Target, the bacterial large ribosomal subunit protein bL21: MYIVFEKDGFQYVADKGDVLKLQKIDVPEGEKIIIDKVLLLKDNDNVEIGKPYIEGVKLEAEVVEHGHDPTIIVYKYKRRKNYRRKKGHRQLYTRVKITNVLREE

Starting binder, a nanobody: QVQLQESGGGLVEAGGSLRLSCLGSGLNEDYGLMGWFRQAPGKEREFVASINKNGDSTNYADSVKGRFTISRDNAKNTVYLQMSSLKPEDTAVYYCAGVNSNRQLVWGQGTQVTVSS

Modelled complex:
């Protein structure tokens, strides 16, 4: 099963059961999320194409883990009289597993 | 790095034909899905057509079925969209799409298609 969906402004291509790295989602591990912007769904010989999104179709995904890419420390050369605490800039992500295609009838 | 280069857009009269080309490099080798989307002024980007890695599975939006044909030449890393029986409603920027290593769709810069009545 071939799925094209949109989450947080990005479009992804996945098979059912795939684990994908998305932008951070504030949902605990083991809990489920709903992805409501599905652009294309191919199930063997059956294909549904959205205009731009397929009406009445959503994805259920399970949060597998939260994480971050390696920390990038931005060295600021502004060690003058306006000091601020240094912050590492991390690319936070959430891995989710596409578990179900949900249909409204 | 992913690079997508569209070409072949232009101005055409209603009922006319155009062939769009997209040269791709740096795409996901396991996901060879490529396709075309379009965006008319003031509208969301919409799906037009897609083609799998081998070229033996294609999909089309209902609004273009029977008029548009997607094909590919993997030796040239190029995907084509043959557009026929063009209508003013087909006026849009057409974007080539491919899949990067993170399974995200990536887009070219787009090519303008304008269909005059």
């Amino acid at each position: 099963m071939y799925i094209v969906f949109e989450k947080d402004g990005f479009q992804y291509v996945a098979d059912k059961g795939d684990v994908l790295k998305l932008q951070k989602i504030d949902v605990p591990e083991g809990e489920k999320i709903i992805i409501d912007k599905v652009l294309l769904l191919k199930d063997n010989d059956n294909v549904e194409i959205g205009k731009p999104y397929i009406e009445g179709v959503k994805l259920e995904a399970e949060v597998v883990e939260h994480g971050h890419d390696p920390t990038i420390i931005v060295y600021k050369y502004k060690r003058r009289k306006n000091y601020r605490r240094k912050k590492g800039h991390r690319q936070l992500y959430t891995r989710v597993k596409i578990t179900n295609v949900l249909r409204e009838e | 790095q992913v690079q997508l280069q569209e070409s072949g857009g232009g101005l055409v009269e209603a009922g006319g034909s155009l062939r769009l080309s997209c040269l791709g490099s740096g795409l996901n080798e396991d996901y060879g899905l490529m396709g075309w989307f379009r965006q008319a002024p003031g509208k969301e980007r919409e799906f037009v057509a897609s083609i799998n890695k081998n070229g033996d599975s294609t999909n089309y939006a209902d609004s273009v079925k029977g008029r548009f044909t997607i094909s590919r030449d993997n030796a040239k890393n190029t995907v084509y969209l043959q557009m026929s029986s063009l209508k003013p409603e087909d006026t849009a920027v057409y974007y080539c799409a491919g899949v990067n290593s993170n399974r995200q769709l990536v887009w070219g810069q787009g090519t303008q298609v304008t269909v005059s009545s």

The site lies mostly on the target's strands, where nonpolar residues such as Val13, Leu20, Leu40 and Ile49 mix with polar Gln11 and charged Asp15, Asp18 and Lys42. The nanobody starts out touching it with its three binding loops, CDR1 to CDR3, and part of its framework. Numbering is sequential along each chain, with no antibody scheme applied.

All structures and binding outcomes here are computed predictions, not measurements. Each step changes the parent, meaning the best design so far, and is compared with it.

## Step 1: positions 29 and 101

Q: Which way does affinity shift with Glu29 to Tyr in CDR1 and Ser101 to Asp in CDR3?

A: Neither way; predicted affinity is about the same. Neither position holds a steady contact with the target before or after, which may explain the tolerance. The binder's Tyr31 stops packing against target Val13, at no evident cost. The parent stays.

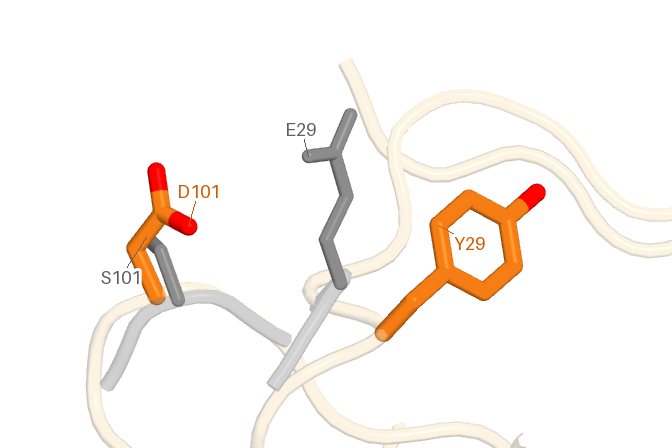
Glu29 to Tyr and Ser101 to Asp, with old side chains gray and new ones orange; target residues, blue in close-ups, are too distant to appear here. Dashes in these pictures mark polar contacts in a single prediction; the text goes by what most predictions agree on, which may be fewer bonds.

## Step 2: positions 31 and 105

Q: How do Tyr31 to Asp in CDR1 and Leu105 to Phe in CDR3 rate as modifications?

A: Harmful to predicted binding, and neither is kept. In the parent, Tyr31 rests on target Val13 and hydrogen-bonds to Asp15, while Leu105 lies against target Gln11 and Val13. The variant cannot be placed reliably. An acid near Asp15 could be repelled, or the larger ring at 105 could fit badly.

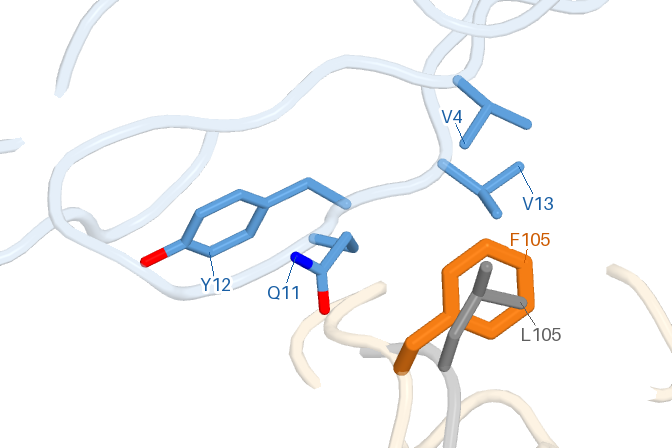
Leu105 to Phe beside target Val4, Gln11, Tyr12 and Val13.

## Step 3: positions 33 and 103

Q: Do Leu33 to Met in CDR1 and Arg103 to Trp in CDR3 damage binding?

A: They do; predicted binding suffers badly, so the parent stands. Leu33 normally touches target Tyr2 and Val13. Arg103 pairs its backbone with target Val13, leans on Leu20 and forms a salt bridge with Asp18. No dependable complex emerges for the variant. Tryptophan cannot supply that charge pair, though methionine may share the blame.

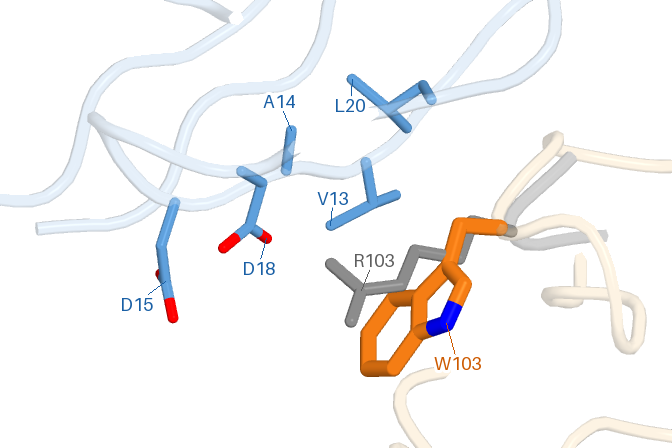
Arg103 to Trp near target Val13, Asp15, Asp18 and Leu20.

## Step 4: positions 33 and 99

Q: In brief, what is the expected effect of Leu33 to Val in CDR1 with Val99 to Ile in CDR3?

A: They are expected to diminish binding and are dropped. Both original side chains meet target Val13, and Leu33 also reaches target Tyr2. The variant's placement is uncertain. Since both positions stay nonpolar, shape may be the trouble, with one side chain shorter and the other longer.

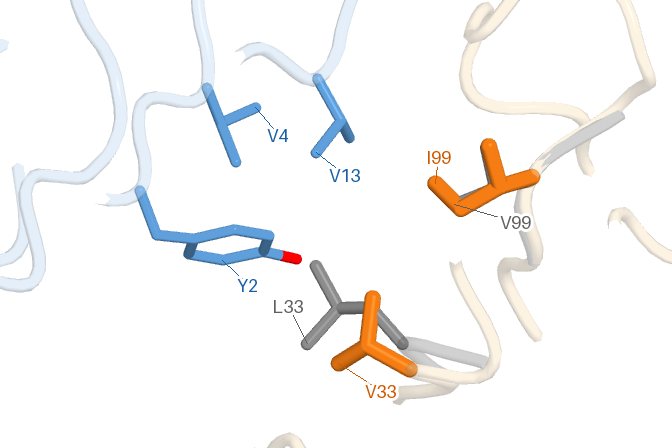
Leu33 to Val and Val99 to Ile, with target Tyr2, Val4 and Val13.

## Step 5: position 105

Q: Is Leu105 to Gln, in CDR3, a gain-of-affinity change?

A: No, it sharply reduces predicted affinity and is discarded. Leucine covers target Gln11 and Val13 while its backbone hydrogen-bonds to that of Gln11. With glutamine, no trustworthy binding arrangement is found. Glutamine could make the same backbone bond, so the likely problem is a polar amide where nonpolar packing is needed.

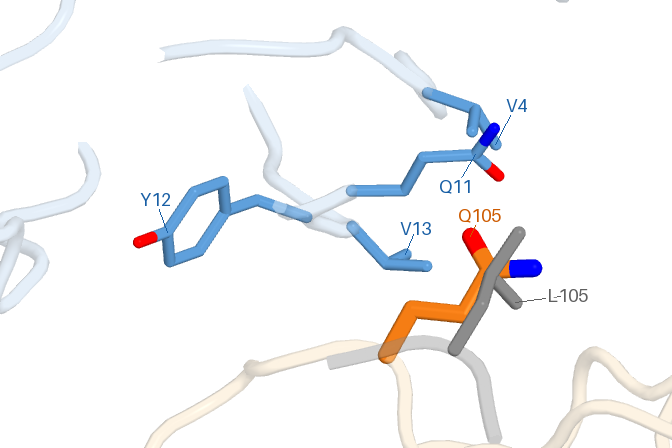
Leu105 to Gln next to target Val4, Gln11, Tyr12 and Val13.

## Step 6: positions 33 and 104

Q: How do Leu33 to Val in CDR1 and Gln104 to Arg in CDR3 look for binding?

A: Poor; modelled binding deteriorates greatly, and the parent is retained. Gln104 lies against target Phe10 and Tyr12, and Leu33 against target Tyr2 and Val13. The variant has no reliable placement, so its contacts cannot explain the loss. Valine at 33 also features in step 4, making it a suspect without clearing arginine.

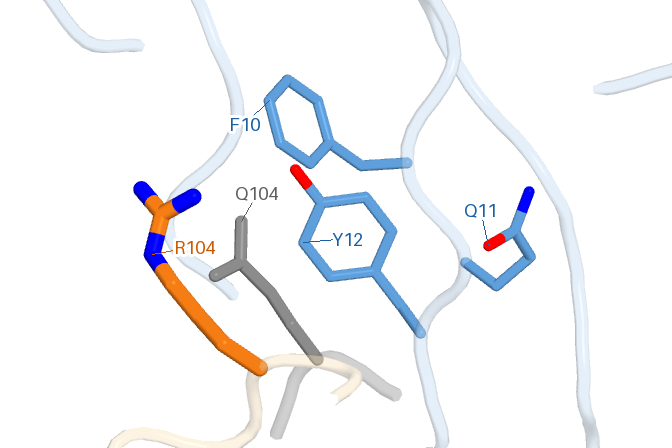
Gln104 to Arg, overlaid on the parent's pose, with target Phe10, Gln11 and Tyr12.

## Step 7: position 50

Q: In which direction does Ser50 to Asn, in CDR2, move affinity?

A: Upward; predicted affinity rises, and this becomes the parent. Serine has no steady partner, whereas the longer asparagine hydrogen-bonds to target Tyr2. The binder's Asn59 also gains a hydrogen bond to target Lys42, while Val99 loses its packing on target Val13. The amide's added reach plausibly accounts for the gain.

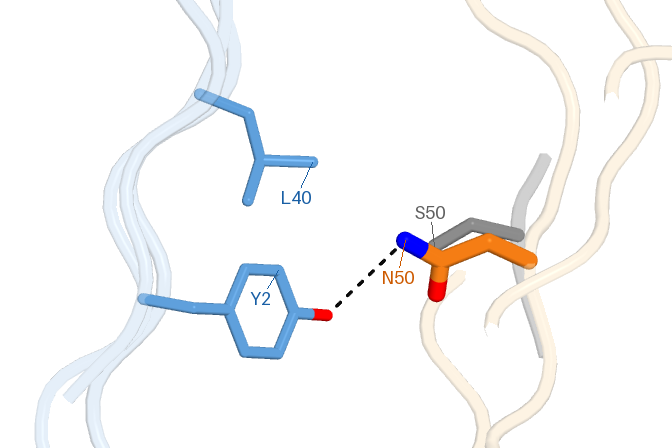
Ser50 to Asn with target Tyr2 and Leu40.

## Step 8: positions 28 and 101

Q: How would you rate Asn28 to Asp in CDR1 with Ser101 to Tyr in CDR3?

A: Beneficial to predicted binding, and both carry forward. Neither position steadily touches the target, before or after. Elsewhere, the binder's Val99 and Arg103 gain packing on target Val13, Leu33 loses it, and Tyr31 gives up its bond to the backbone of target Asp15. The benefit may be indirect, through loop shape, and cannot be assigned to either change.

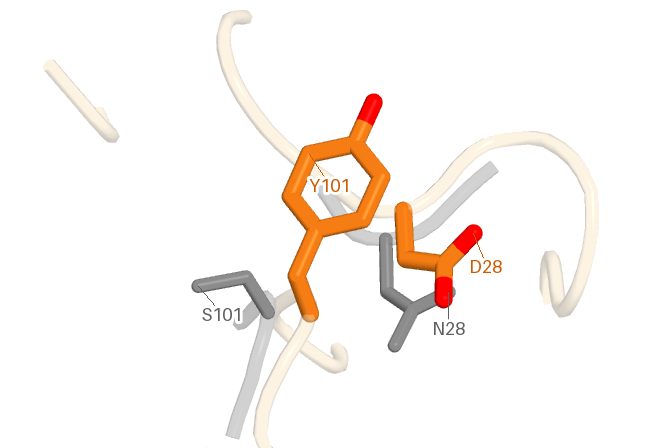
Asn28 to Asp and Ser101 to Tyr, with no target residue near enough to draw.

## Step 9: positions 31 and 105

Q: Is binding damaged by Tyr31 to Phe in CDR1 and Leu105 to Val in CDR3?

A: It is, severely so in the prediction, and both are rejected. Phe31 lacks the hydroxyl for bonding to target Asp15 and keeps no steady contact. Val105 preserves the backbone bond to target Gln11 but, unlike leucine in this parent, does not reach Val4 or Val13. The binder's Trp107 also loses its packing on target Gln11. Either change could be responsible.

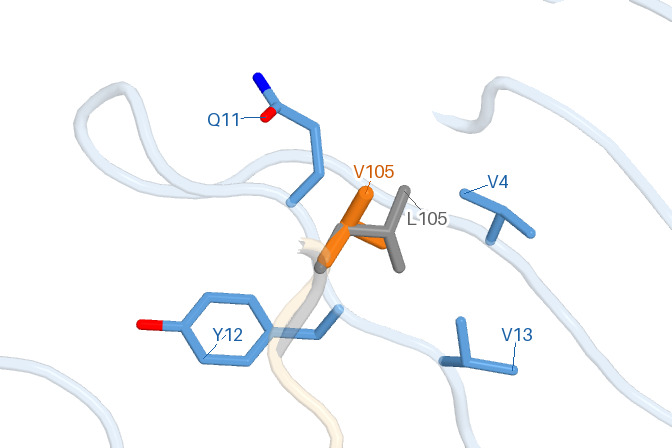
Leu105 to Val facing target Val4, Gln11, Tyr12 and Val13.

## Step 10: position 99

Q: What effect should be expected from Val99 to Ser in CDR3?

A: It is expected to weaken binding greatly, so valine stays. Valine sits against target Val13, which the small, polar serine only grazes. The binder's Arg103 also loses packing on Val13, and Leu105 on target Val4 and Tyr12. This suggests that Val99 helps seat the rest of the loop.

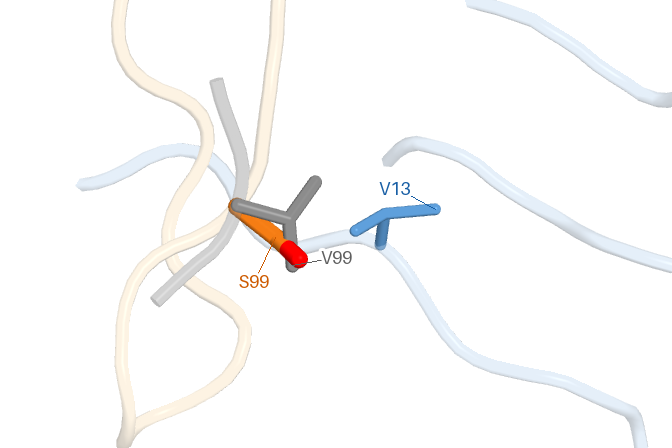
Val99 to Ser opposite target Val13.

## Step 11: positions 31 and 33

Q: Do Tyr31 to Arg and Leu33 to Tyr, both in CDR1, bring a gain in affinity?

A: No, predicted affinity falls steeply, and the parent remains. Arginine might seem suited to target Asp15 and Asp18, yet it only brushes them, losing tyrosine's hydrogen bond to Asp15 and packing on Val13. Tyr33 keeps contact with target Tyr2 and adds a hydrogen bond to Lys42. That apparently cannot offset the losses, which include Leu105's contact with target Val4.

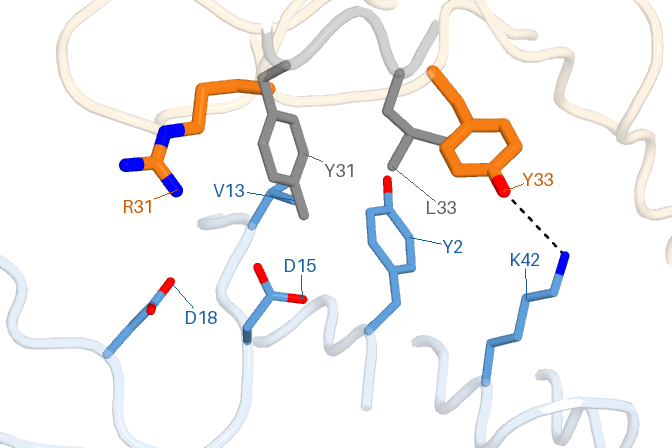
Tyr31 to Arg and Leu33 to Tyr among target Tyr2, Val13, Asp15, Asp18 and Lys42.

## Step 12: positions 57 and 102

Q: How does Ser57 to Asp in CDR2, together with Asn102 to Asp in CDR3, look?

A: Promising; predicted binding improves, and the variant is the new parent. Ser57 makes only glancing contact with target Lys42, whereas Asp57 forms a salt bridge with it. Position 102 skims target Tyr12 and Leu20 either way, and as aspartate also skims Lys21. Both acids thus approach lysines. The salt bridge is the more visible explanation, but neither change is tested alone.

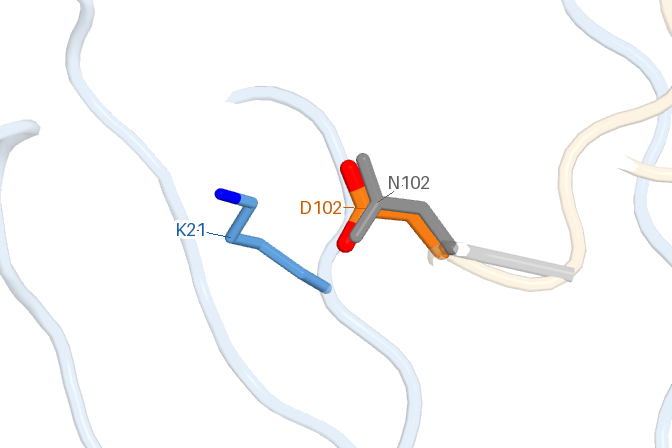
Asn102 to Asp near target Lys21.

## Step 13: positions 31 and 33

Q: Where does affinity go with Tyr31 to Val and Leu33 to Gln in CDR1?

A: Far downward in the prediction, so neither is adopted. Val31, short and without a hydroxyl, loses tyrosine's hold on target Val13 and Asp15. Gln33 still lies against target Tyr2, but the binder's Asn50 no longer bonds to that residue, and Leu105 leaves target Val4 and Tyr12. The disturbance seems to spread beyond CDR1.

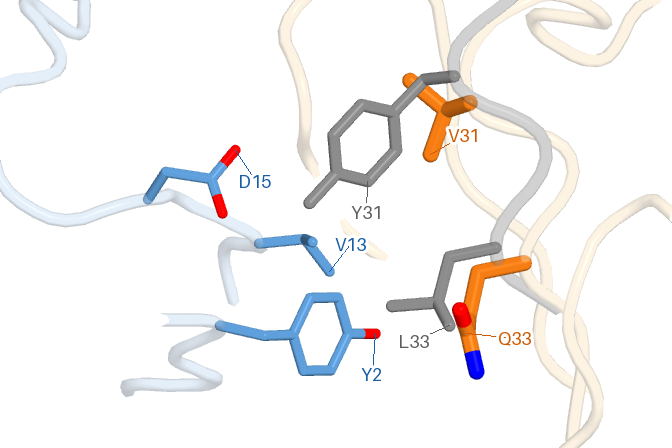
Tyr31 to Val and Leu33 to Gln, with target Tyr2, Val13 and Asp15.

## Step 14: position 103

Q: What rating does Arg103 to Ala, in CDR3, earn?

A: Very harmful to predicted binding; arginine is retained. In this parent it forms salt bridges with target Asp15 and Asp18, packs against Val13 and Leu20, and pairs backbones with Val13. The alanine variant cannot be positioned with confidence. Alanine keeps the backbone groups, so the long, charged side chain appears to be what matters.

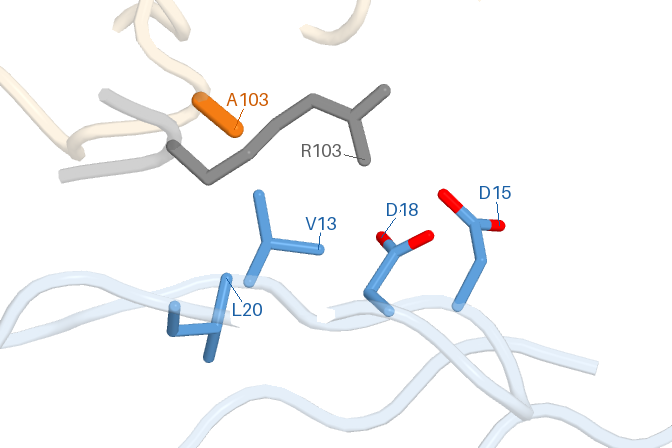
Arg103 to Ala, overlaid on the parent's pose, with target Val13, Asp15, Asp18 and Leu20.

## Step 15: positions 59 and 105

Q: Do Asn59 to Gln in CDR2 and Leu105 to Tyr in CDR3 hurt binding?

A: They do; computed binding suffers heavily, and both are set aside. Gln59 still touches target Lys42 and Val47 but lacks asparagine's hydrogen bond to Lys42. Tyr105 keeps leucine's contacts except that with target Tyr12. Meanwhile the binder's Val99 and Arg103 lose packing on target Val13, and Leu33 regains it. The bulkier ring may displace CDR3, though the lost bond could matter too.

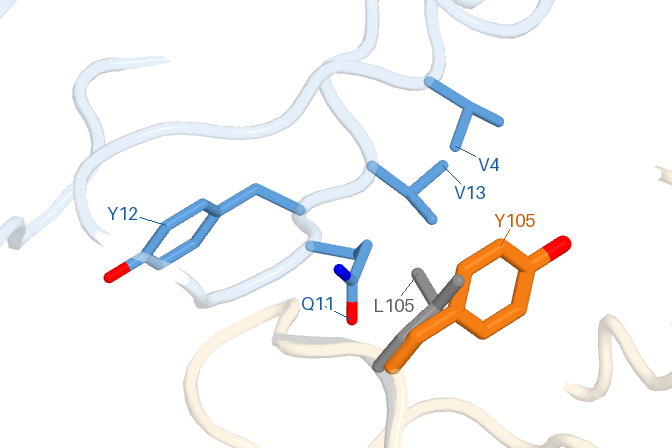
Leu105 to Tyr against target Val4, Gln11, Tyr12 and Val13.

## Step 16: positions 33 and 99

Q: Briefly, what should Leu33 to Ile in CDR1 and Val99 to Ala in CDR3 do to binding?

A: They are expected to diminish it greatly, leaving the parent in place. Ile33 meets target Tyr2 as leucine does, but Ala99 scarcely reaches target Val13, and the binder's Tyr31 lets go of target Asp15. The resemblance to step 10 suggests that a small residue underfills position 99, although isoleucine may contribute.

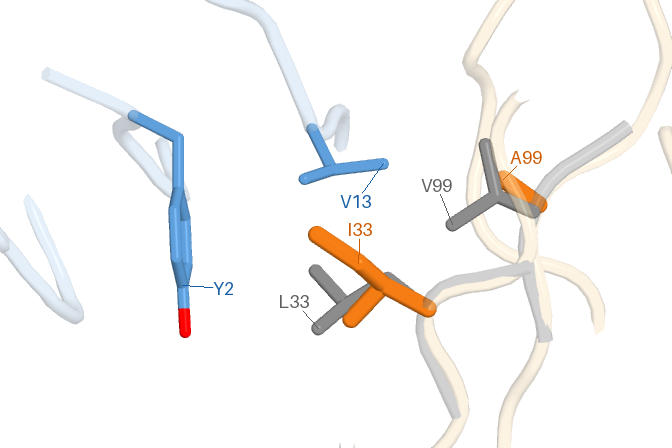
Leu33 to Ile and Val99 to Ala beside target Tyr2 and Val13.

## Step 17: positions 50 and 104

Q: Are Asn50 to Phe in CDR2 and Gln104 to Leu in CDR3 gain-of-affinity changes?

A: No, they greatly reduce predicted affinity and are not kept. Phe50 trades the hydrogen bond to target Tyr2 for packing on Tyr2, Val4 and Leu40. Leu104 adds target Phe10 to the existing Tyr12 contact. However, the binder's Tyr31, Arg103 and Leu105 lose packing on target Asp15, Val13 and Val4, respectively. The new nonpolar contacts may come at the expense of overall fit.

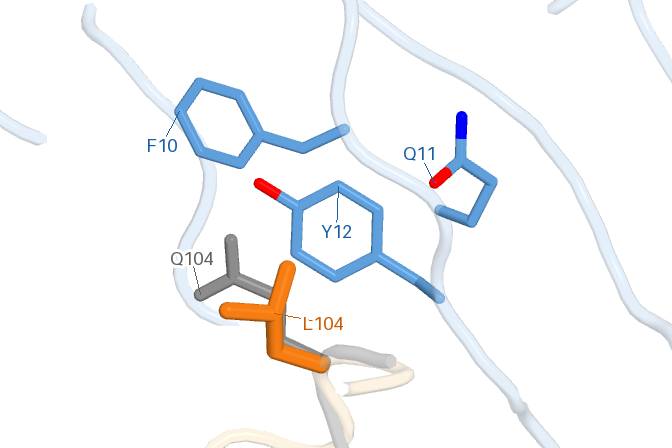
Gln104 to Leu by target Phe10, Gln11 and Tyr12.

## Step 18: positions 59 and 103

Q: How do Asn59 to Ser in CDR2 and Arg103 to Lys in CDR3 look for binding?

A: Poor; predicted binding deteriorates, and the parent stays. Ser59 keeps the hydrogen bond to target Lys42 but loses asparagine's packing on Lys42 and Val47. Lys103 reproduces arginine's contacts, including the salt bridges to target Asp15 and Asp18. The lost packing is the visible difference, but lysine could also be a subtly poorer partner.

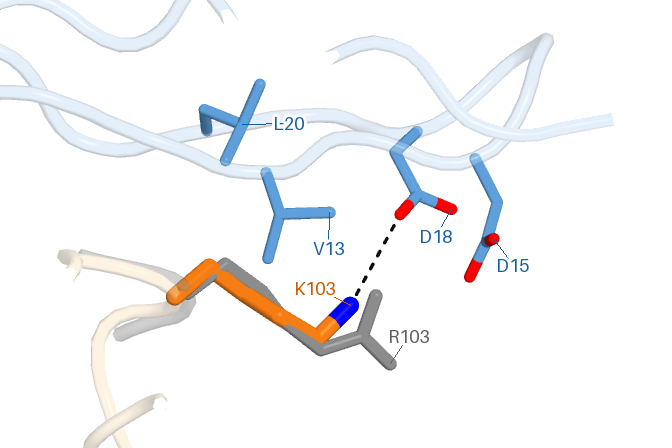
Arg103 to Lys with target Val13, Asp15, Asp18 and Leu20.

## The resulting design

The best design comes from step 12 and carries Asn28 to Asp, Ser50 to Asn, Ser57 to Asp, Ser101 to Tyr and Asn102 to Asp. Its interface is modelled with confidence, and it is predicted to bind far better than the start.

Final binder: QVQLQESGGGLVEAGGSLRLSCLGSGLDEDYGLMGWFRQAPGKEREFVANINKNGDDTNYADSVKGRFTISRDNAKNTVYLQMSSLKPEDTAVYYCAGVNYDRQLVWGQGTQVTVSS

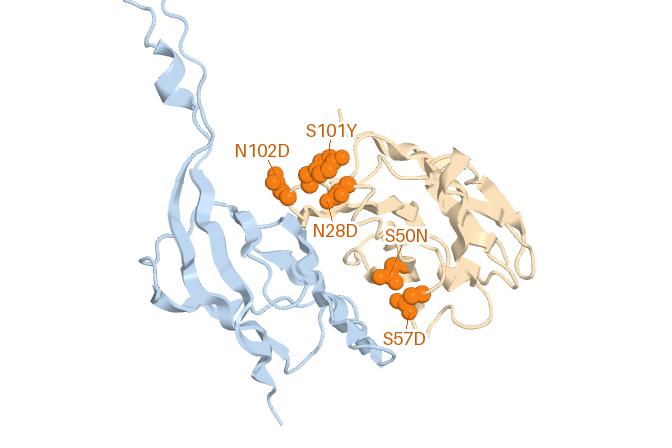
The whole final complex, with the target pale blue, the binder pale orange and side chains that differ from the start as orange spheres.

## What this target wants

The predictions favor a CDR3 that lies along target Gln11 to Val13, held by backbone hydrogen bonds from positions 103 and 105. They favor a long, positive side chain at 103 for target Asp15 and Asp18, with arginine in the best design, and closely fitted nonpolar ones at 99 and 105, namely valine and leucine.

In CDR1, they favor Tyr31, which combines packing with a hydrogen bond to target Asp15, and Leu33 against target Tyr2, though these positions are only ever changed in pairs. In CDR2, they favor short polar partners: Asn50 for target Tyr2, and Asp57 and Asn59 for target Lys42. The framework's Glu44, Phe47 and Trp107 add contacts but go untested.

The predictions argue against shrinking 99 or 103, making 105 polar, or assuming that extra bulk or nonpolar contact will help. They leave the most room for change at the edge of the interface, where positions have little or no steady contact to lose.